# Mutating a minibinder against a DUF305 protein

The target is a DUF305 domain-containing protein from Burkholderiales.

Target sequence: MKNTSHKIILIASTAFFCFGVAAQTKATDPHAGHGSHAGHSSSASSTETATTSTKKYQQINDNMHKSMDIKFTGDADKDFLAAMIPHHQGAVDMAEVVLQHGKNPKIRQLAQEIITMQKKEIAEMKQLLKESK

Starting binder sequence: SKEEELEFLRFLIAHNRWFIRWLRRRAAAAEGDPRNRERFEAPIEPYQAWLSFFEELKREVEAQ

Folding the sequences together gives this model.
């Protein structure tokens, strides 16, 4: 019991730490080439059709907000974990959308890291919730 | 492509801003219970750092 509460706290702290550390350390410089700025600003298309990706992001947001609207039990550690799982899943789902069409290497690397880290953390949080019952 | 990356970053930023507000609301609802309040307050600073990073990255993509 005491071990389980400490693991819940540690995992929550690790999730935020890993997420923050990855952001700071991922200024990798694959040198995307300097000539790519010529005429590819494509800003005019962002208004078209509330694109398929826009609808996906909106749906992901709505689902995440609903899933995080949990009834609180009074056990702050369990309640926090139950809300963190759908929060993480929302970030994973958004990252998967951008990987379908995004080409910027830095954005693709960020998206892949979100998926890798957050899926691992989701699995750990689900296990902790299961063990605390 | 650039527009798709900017769209992703806009939603990711909005997602994280909403989450910080959610954490603050939960912490405020737990005002009479310091352990519950701390549970929801502790992540705010790390997520503010992520938000700043995403906002900076968005500015970089816009400048390209």
């Amino acid at each position: 019991m005491k071990n389980t509460s400490h693991k819940i706290i540690l995992i929550a702290s690790t999730a935020f730490f890993c997420f923050g550390v990855a952001a700071q350390t991922k200024a990798t410089d694959p040198h995307a080439g300097h000539g790519s700025h010529a005429g590819h600003s494509s800003s005019a298309s962002s208004t078209e059709t509330a694109t398929t990706s826009t609808k996906k992001y909106q749906q992901i947001n709505d689902n995440m907000h609903k899933s995080m609207d949990i009834k609180f039990t009074g056990d702050a550690d369990k309640d926090f974990l139950a809300a963190m799982i759908p929060h993480h899943q929302g970030a994973v789902d958004m990252a998967e959308v951008v990987l379908q069409h995004g080409k910027n290497p830095k954005i693709r690397q960020l998206a892949q890291e979100i998926i890798t880290m957050q899926k691992k953390e989701i699995a750990e949080m689900k296990q902790l919730l299961k063990e605390s019952k | 492509s650039k527009e798709e990356e900017l769209e992703f970053l806009r939603f990711l930023i909005a997602h994280n801003r909403w989450f910080i507000r959610w954490l603050r609301r939960r912490a405020a609802a737990a005002e009479g219970d310091p352990r519950n309040r701390e549970r929801f307050e502790a992540p705010i600073e790390p997520y503010q750092a992520w938000l700043s990073f995403f906002e900076e990255l968005k500015r970089e993509v816009e400048a390209q």

All structures and binding effects described here are predicted by computation, not measured in a laboratory.

## Trial 1

Due to F8L and P43E, the predicted interaction is severely undermined, and the starting design remains the incumbent. In that design, Phe8 on the binder's first helix packs against the target's Tyr57, Met94, Ala95, Val98 and Ile107, while Pro43 on the second helix meets target Phe16 and Phe80. Shrinking the ring or placing a charge beside aromatic residues could each be costly, but the mutant yields no reliable bound structure to distinguish them.

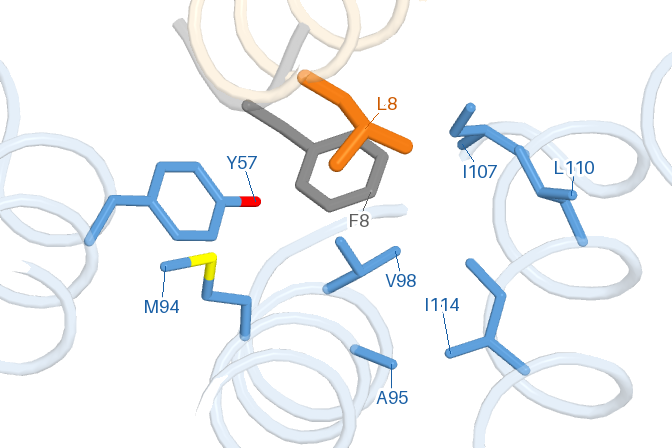
F8L beside target Tyr57, Met94, Val98 and Ile107, with the old side chain gray, the new one orange and target residues blue. In every panel, a dashed line is a polar contact in that particular model; the text follows the consensus of the predictions, so the two can differ.

## Trial 2

Introduced into the incumbent, E5D and W50E produce a predicted gain in binding, and both are carried forward. Binder Asp5 retains the glutamate's packing and its hydrogen bonds to the backbone of target Lys103 and Asn104. On the second helix, Glu50 gives up the tryptophan's contacts with target Phe19 and Ala22. New hydrogen bonds join binder Ser1 to target His101 and binder Glu4 to target Ser53, although binder Tyr47 leaves target His87. The binder's N-terminal end may be better seated, but neither mutation can be credited alone.

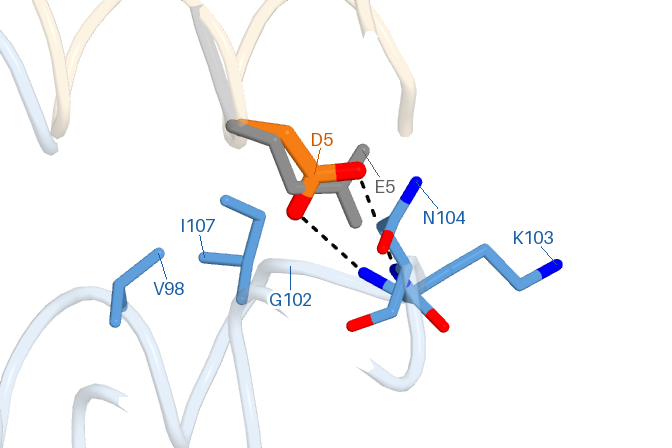
E5D near target Gly102, Lys103, Asn104 and Ile107, with the old binder laid onto the new pose.

## Trial 3

When F11S and N36V are applied, binding should persist essentially unchanged, and the incumbent stays. Ser11, on the binder's first helix, loses the phenylalanine's contact with target Gln58 but still reaches Tyr57 and Met94. Binder Val36 rests on target Ala76, as the asparagine does. A ring at position 11 therefore appears dispensable.

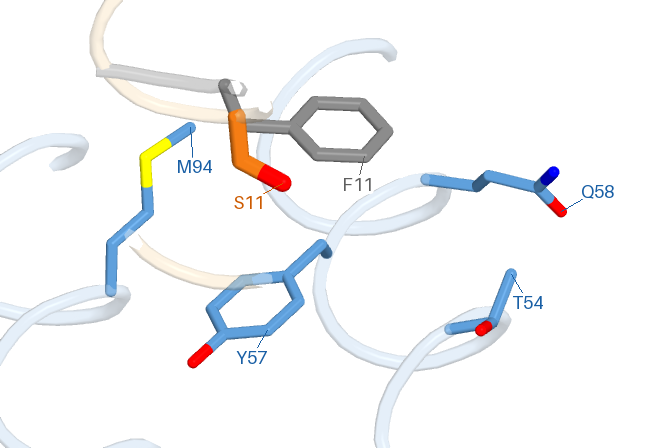
F11S with target Thr54, Tyr57, Gln58 and Met94.

## Trial 4

The E4D and F11W mutations boost predicted affinity, and this variant becomes the incumbent. Binder Trp11 keeps the phenylalanine's partners and extends to target Asn61. The shorter binder Asp4 hydrogen-bonds to target Thr51 in place of Ser53, while binder Glu7 gains contacts with target Thr51 and Thr54. Broader aromatic coverage and rearranged polar contacts are both plausible contributors.

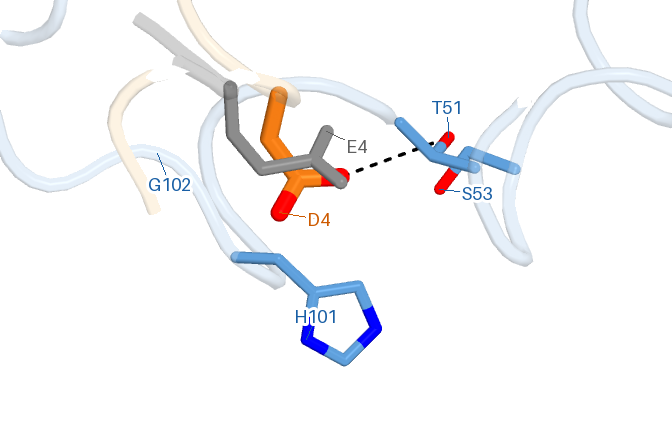
E4D with target Thr51, Ser53 and His101.

## Trial 5

Due to F19Y and S52T, the modelled interaction is undermined, and the pair is discarded. Binder position 52 has no persistent target contact with either side chain. Tyr19, on the binder's first helix, meets the same target residues as the phenylalanine: Met68, Met84 and His87. The contacts do not explain the loss, though a hydroxyl may be unwelcome among methionines.

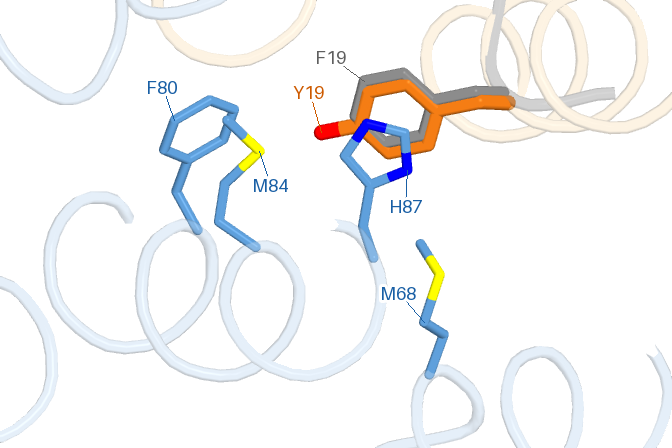
F19Y with target Met68, Phe80, Met84 and His87.

## Trial 6

Introduced into the incumbent, F8I and A49S produce a large predicted loss in binding and are dropped. Binder Ile8 still touches target Tyr57 and Val98 but no longer reaches Met94, Ala95 or Ile107, and the binder shifts. Since binder position 49 makes no steady contact before or after, the likelier cause is that a branched side chain cannot fill the space occupied by the ring.

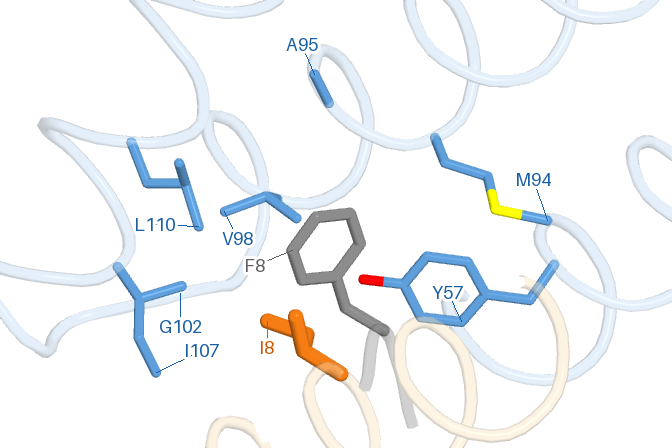
F8I with target Tyr57, Met94, Ala95, Val98 and Ile107.

## Trial 7

When W11A and H15A are applied, binding should remain about as strong, leaving the incumbent in place. Binder Ala11 loses target Gln58 and Asn61. One turn further along the helix, Ala15 keeps target Met64 but loses the histidine's hydrogen bond to target His87. New packing may compensate: binder Leu12, Leu23 and Tyr47 now meet target Ile114, Phe80 and Met84, respectively. A large interface residue is not necessarily an essential one.

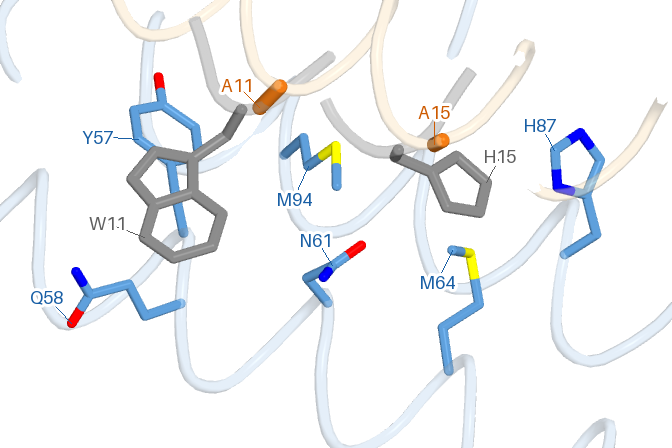
W11A and H15A with target Tyr57, Gln58, Asn61, Met64, His87 and Met94.

## Trial 8

The W18Y and F19V mutations sharply compromise predicted affinity and are not retained. On the binder's first helix, Tyr18 preserves the tryptophan's packing against target His65 and Met68. Its neighbour Val19 touches only target His87, losing Met68 and Met84, and the pose moves. The lost methionine packing points to position 19, although a cost from the smaller ring at 18 cannot be excluded.

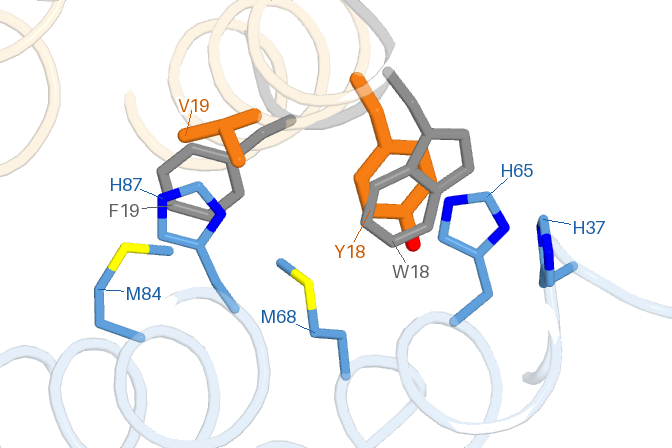
F19V and W18Y with target His65, Met68, Met84 and His87.

## Trial 9

Due to F19H and E38W, the predicted interaction is greatly weakened, so the incumbent stands. Binder His19 gains a hydrogen bond to target His87 and keeps Met84, but loses Met68 as the binder shifts. Binder Trp38 replaces a glutamate without stable contacts and only grazes target Pro30. Together with the tyrosine and valine variants, this suggests that position 19 needs a ring that is both large and nonpolar.

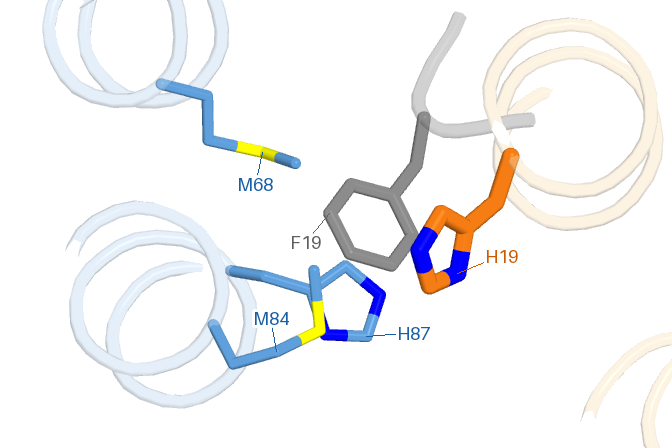
F19H with target Met68, Met84 and His87.

## Trial 10

Introduced into the incumbent, R10V and E45Q produce no net change in predicted binding and are not adopted. Valine removes the salt bridge between binder Arg10 and Glu48 in a target loop, while binder position 45 remains without a steady partner. The pose shifts, and hydrogen bonds from binder Asp4 and Glu7 to target Thr51 also disappear. These loop contacts seem to contribute little, perhaps because water competes well for them.

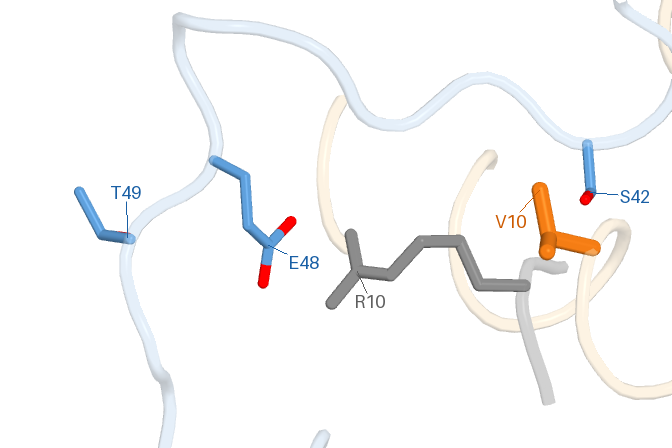
R10V with target Ser42, Glu48 and Thr49.

## Trial 11

When R39V and E56N are applied, the strength of binding should hold roughly steady, and the incumbent is kept. Val39, on the binder's second helix, forfeits the arginine's salt bridge with target Asp77. In a shifted pose, it still packs against target Ala76 and Phe80 and adds Ile8. Binder position 56 has no lasting contact either way. Nonpolar packing may thus be sufficient at position 39.

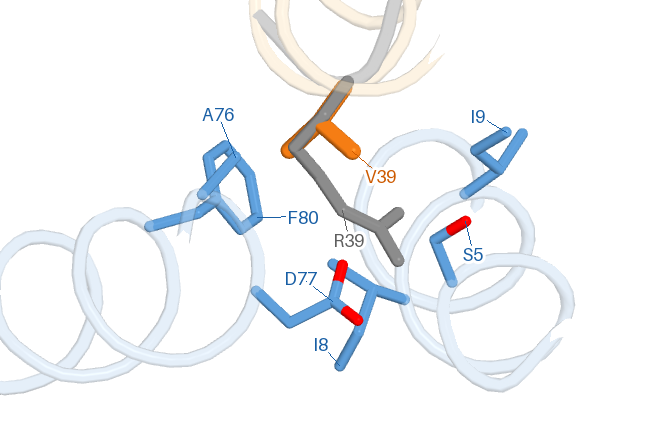
R39V near target Ile8, Ala76, Asp77 and Phe80, with the old binder laid onto the new pose.

## Trial 12

The L9Y and R10E mutations strongly reduce predicted affinity, and both are rejected. Binder Tyr9 touches target Ile107, as the leucine does, while binder Glu10 loses the salt bridge to target Glu48. The binder moves, and its Ser1 releases target His101. Because the valine variant tolerates losing that salt bridge, repulsion between the glutamates or crowding by the tyrosine is a more plausible explanation.

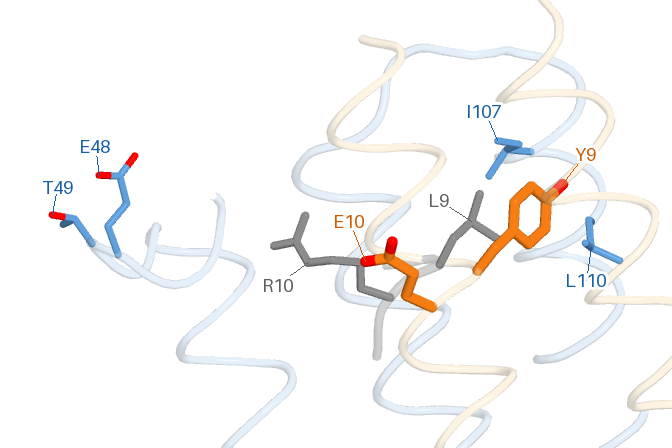
R10E and L9Y with target Glu48, Thr49, Ile107 and Leu110.

## Trial 13

Due to E3Q and R39I, the modelled interaction is neither reinforced nor undermined, and the incumbent continues. Near the binder's N-terminus, Gln3 packs against target Thr49, which the glutamate only brushes. Binder Ile39 lies against target Ile9, Ala76, Asp77 and Phe80 without forming a salt bridge. As with valine, a hydrophobic side chain appears to be an adequate substitute for arginine here.

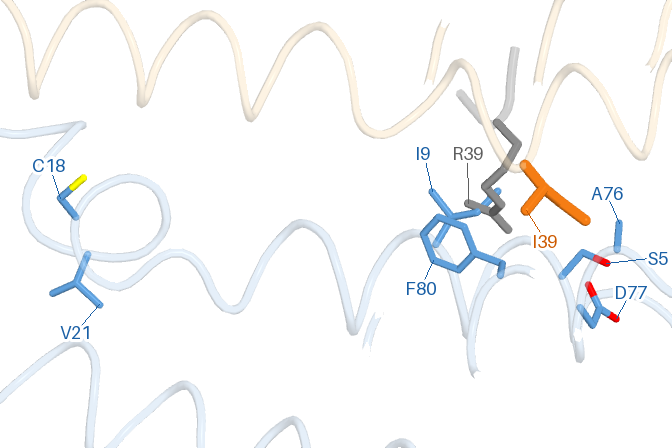
R39I with target Ile9, Ala76, Asp77 and Phe80.

## Trial 14

Introduced into the incumbent, F8I and W11N produce a steep loss in predicted binding and are set aside. Binder Ile8 again loses target Met94, Ala95 and Ile107. Binder Asn11 retains only target Tyr57, so neither position now covers Met94, and the pose shifts. Serine and alanine are tolerated at 11, whereas every variant lacking Phe8 fares badly, making F8I the stronger suspect.

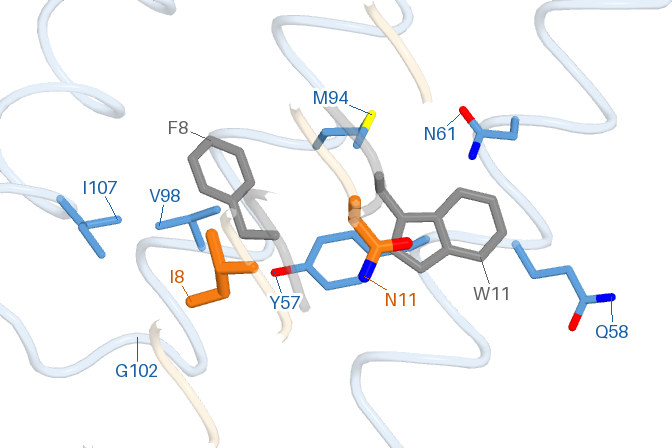
F8I and W11N with target Tyr57, Gln58, Asn61, Met94, Val98 and Ile107.

## Trial 15

When E7Y and F53W are applied, binding should weaken markedly, so neither is kept. Tyr7, on the binder's first helix, touches target Tyr57 but loses the glutamate's hydrogen bonds to Thr51 and Thr54. On the second helix, Trp53 reaches target Ala22 and Leu110, where the phenylalanine has no steady contact. The binder shifts, and its Phe8 leaves target Tyr57. Either bulky replacement could be disturbing the fit.

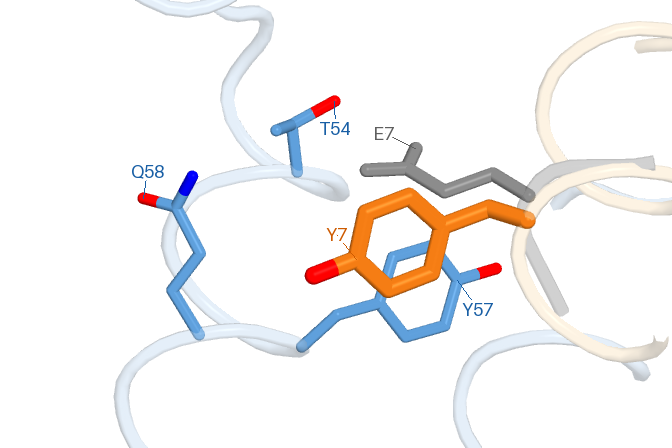
E7Y near target Thr54, Tyr57 and Gln58, with the old binder laid onto the new pose.

## Trial 16

The E7D and R39N mutations compromise predicted affinity, and the incumbent remains. Binder Asp7 still hydrogen-bonds to target Thr54, but no longer packs against it or reaches Thr51. Binder Asn39 exchanges the salt bridge for hydrogen bonds to target Asp77 and the Ala76 backbone. The pose changes, separating binder Trp22 from target Phe72. The acid at 7 may be too short, or the asparagine at 39 may supply too little nonpolar surface.

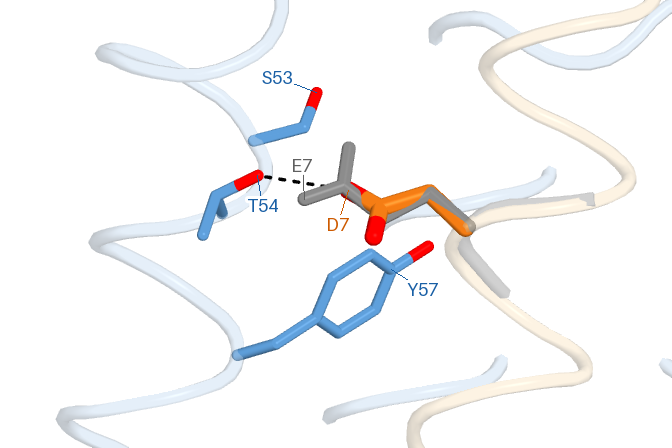
E7D near target Ser53, Thr54 and Tyr57, with the old binder laid onto the new pose.

## Trial 17

Due to W22V and V61L, the predicted interaction is badly undermined, and the variant is discarded. Trp22, on the binder's first helix, packs against target Met68, Phe72 and Ala83, whereas valine keeps no steady contact. Near the binder's C-terminus, Leu61 meets target Asn104 in place of Ile107, and the pose shifts. Removing the indole from its hydrophobic patch is probably the larger cost, though the two mutations are not tested separately.

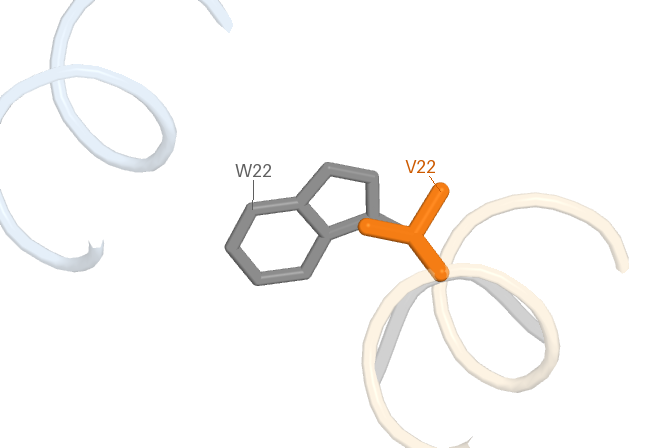
W22V, with the old binder laid onto the new pose and no target residue close enough to be drawn.

## Trial 18

Introduced into the incumbent, E7A and E50V produce a predicted loss in binding and are not carried forward. Binder Ala7 keeps target Tyr57 but cannot hydrogen-bond to Thr51 or Thr54. Binder Val50 merely skims target Ala15, replacing a glutamate with no stable partner. Every variant that replaces Glu7 fares worse, suggesting that both its reach and its carboxylate matter. Since other variants tolerate losing Thr51, Thr54 may be the more important partner.

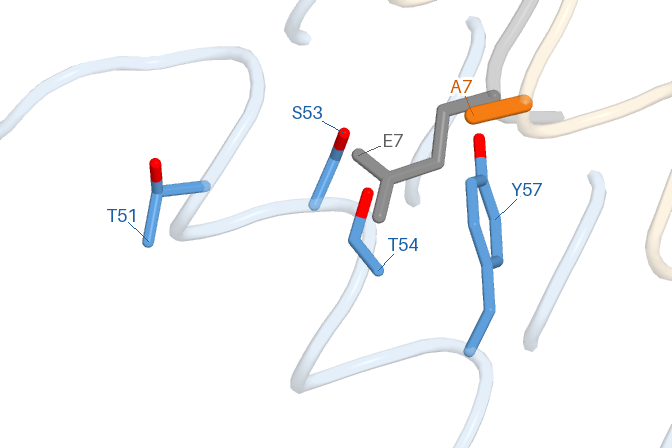
E7A with target Thr51, Ser53, Thr54 and Tyr57.

## Trial 19

When E50D and F53M are applied, binding should stay much the same, and the incumbent is retained. Neither original side chain on the binder's second helix holds a steady contact. Asp50 just brushes target Ile11, and Met53 packs against target Ile8. These added contacts with the target's N-terminal segment bring no apparent benefit.

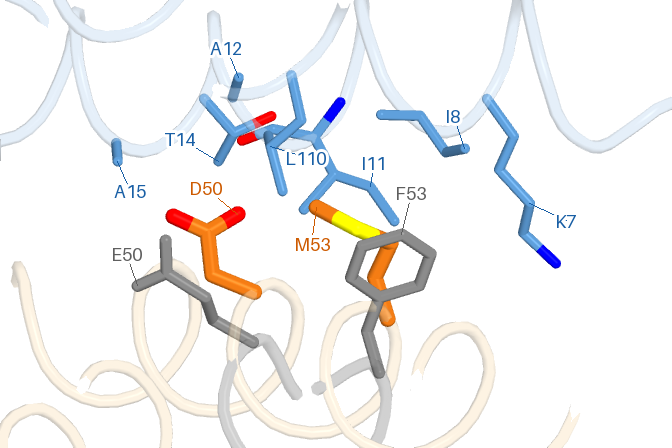
F53M and E50D with target Ile8, Ile11, Ala15 and Leu110.

## The final design

The best design comes from trial 4 and carries E4D, E5D, F11W and W50E. It is predicted to bind far better than the starting design, with a confidently modelled interface.

Final binder sequence: SKEDDLEFLRWLIAHNRWFIRWLRRRAAAAEGDPRNRERFEAPIEPYQAELSFFEELKREVEAQ

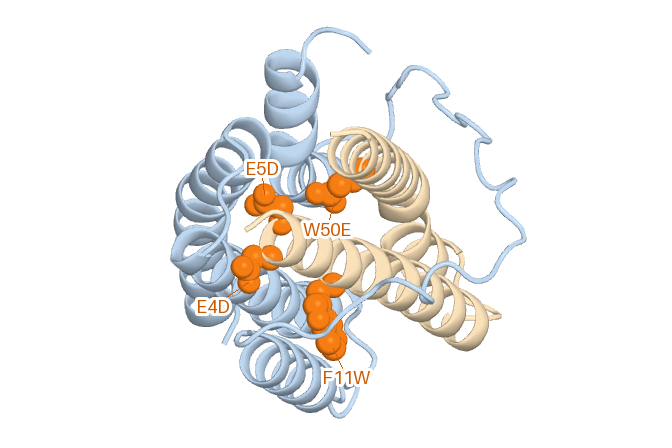
The whole final complex, with the target pale blue, the binder pale orange and side chains that differ from the start shown as orange spheres.

## What the target wants

The predictions favor an interface carried mainly by aromatic side chains on the binder's first helix, although the paired mutations make each assignment an inference. Binder Phe8 suits the pocket formed by target Tyr57, Met94, Ala95, Val98 and Ile107. Binder Phe19 supplies a nonpolar ring against target Met68, Met84 and His87, and binder Trp22 covers target Met68, Phe72 and Ala83.

Among polar residues, the predictions favor glutamate at binder position 7, beside target Thr54. Aspartates at binder positions 4 and 5, tryptophan at 11 and glutamate at 50 all belong to improving pairs, but none is shown to help alone. Binder positions 11 and 15 tolerate alanine, and the salt bridges from 10 and 39 appear optional, with valine accepted at either and isoleucine at 39.

The changes to avoid in the binder are smaller aliphatic residues at 8, 19 or 22, polar rings at 19, and replacement of Glu7. An acid at 10, facing target Glu48, and added bulk at 9 or 53 also warrant caution.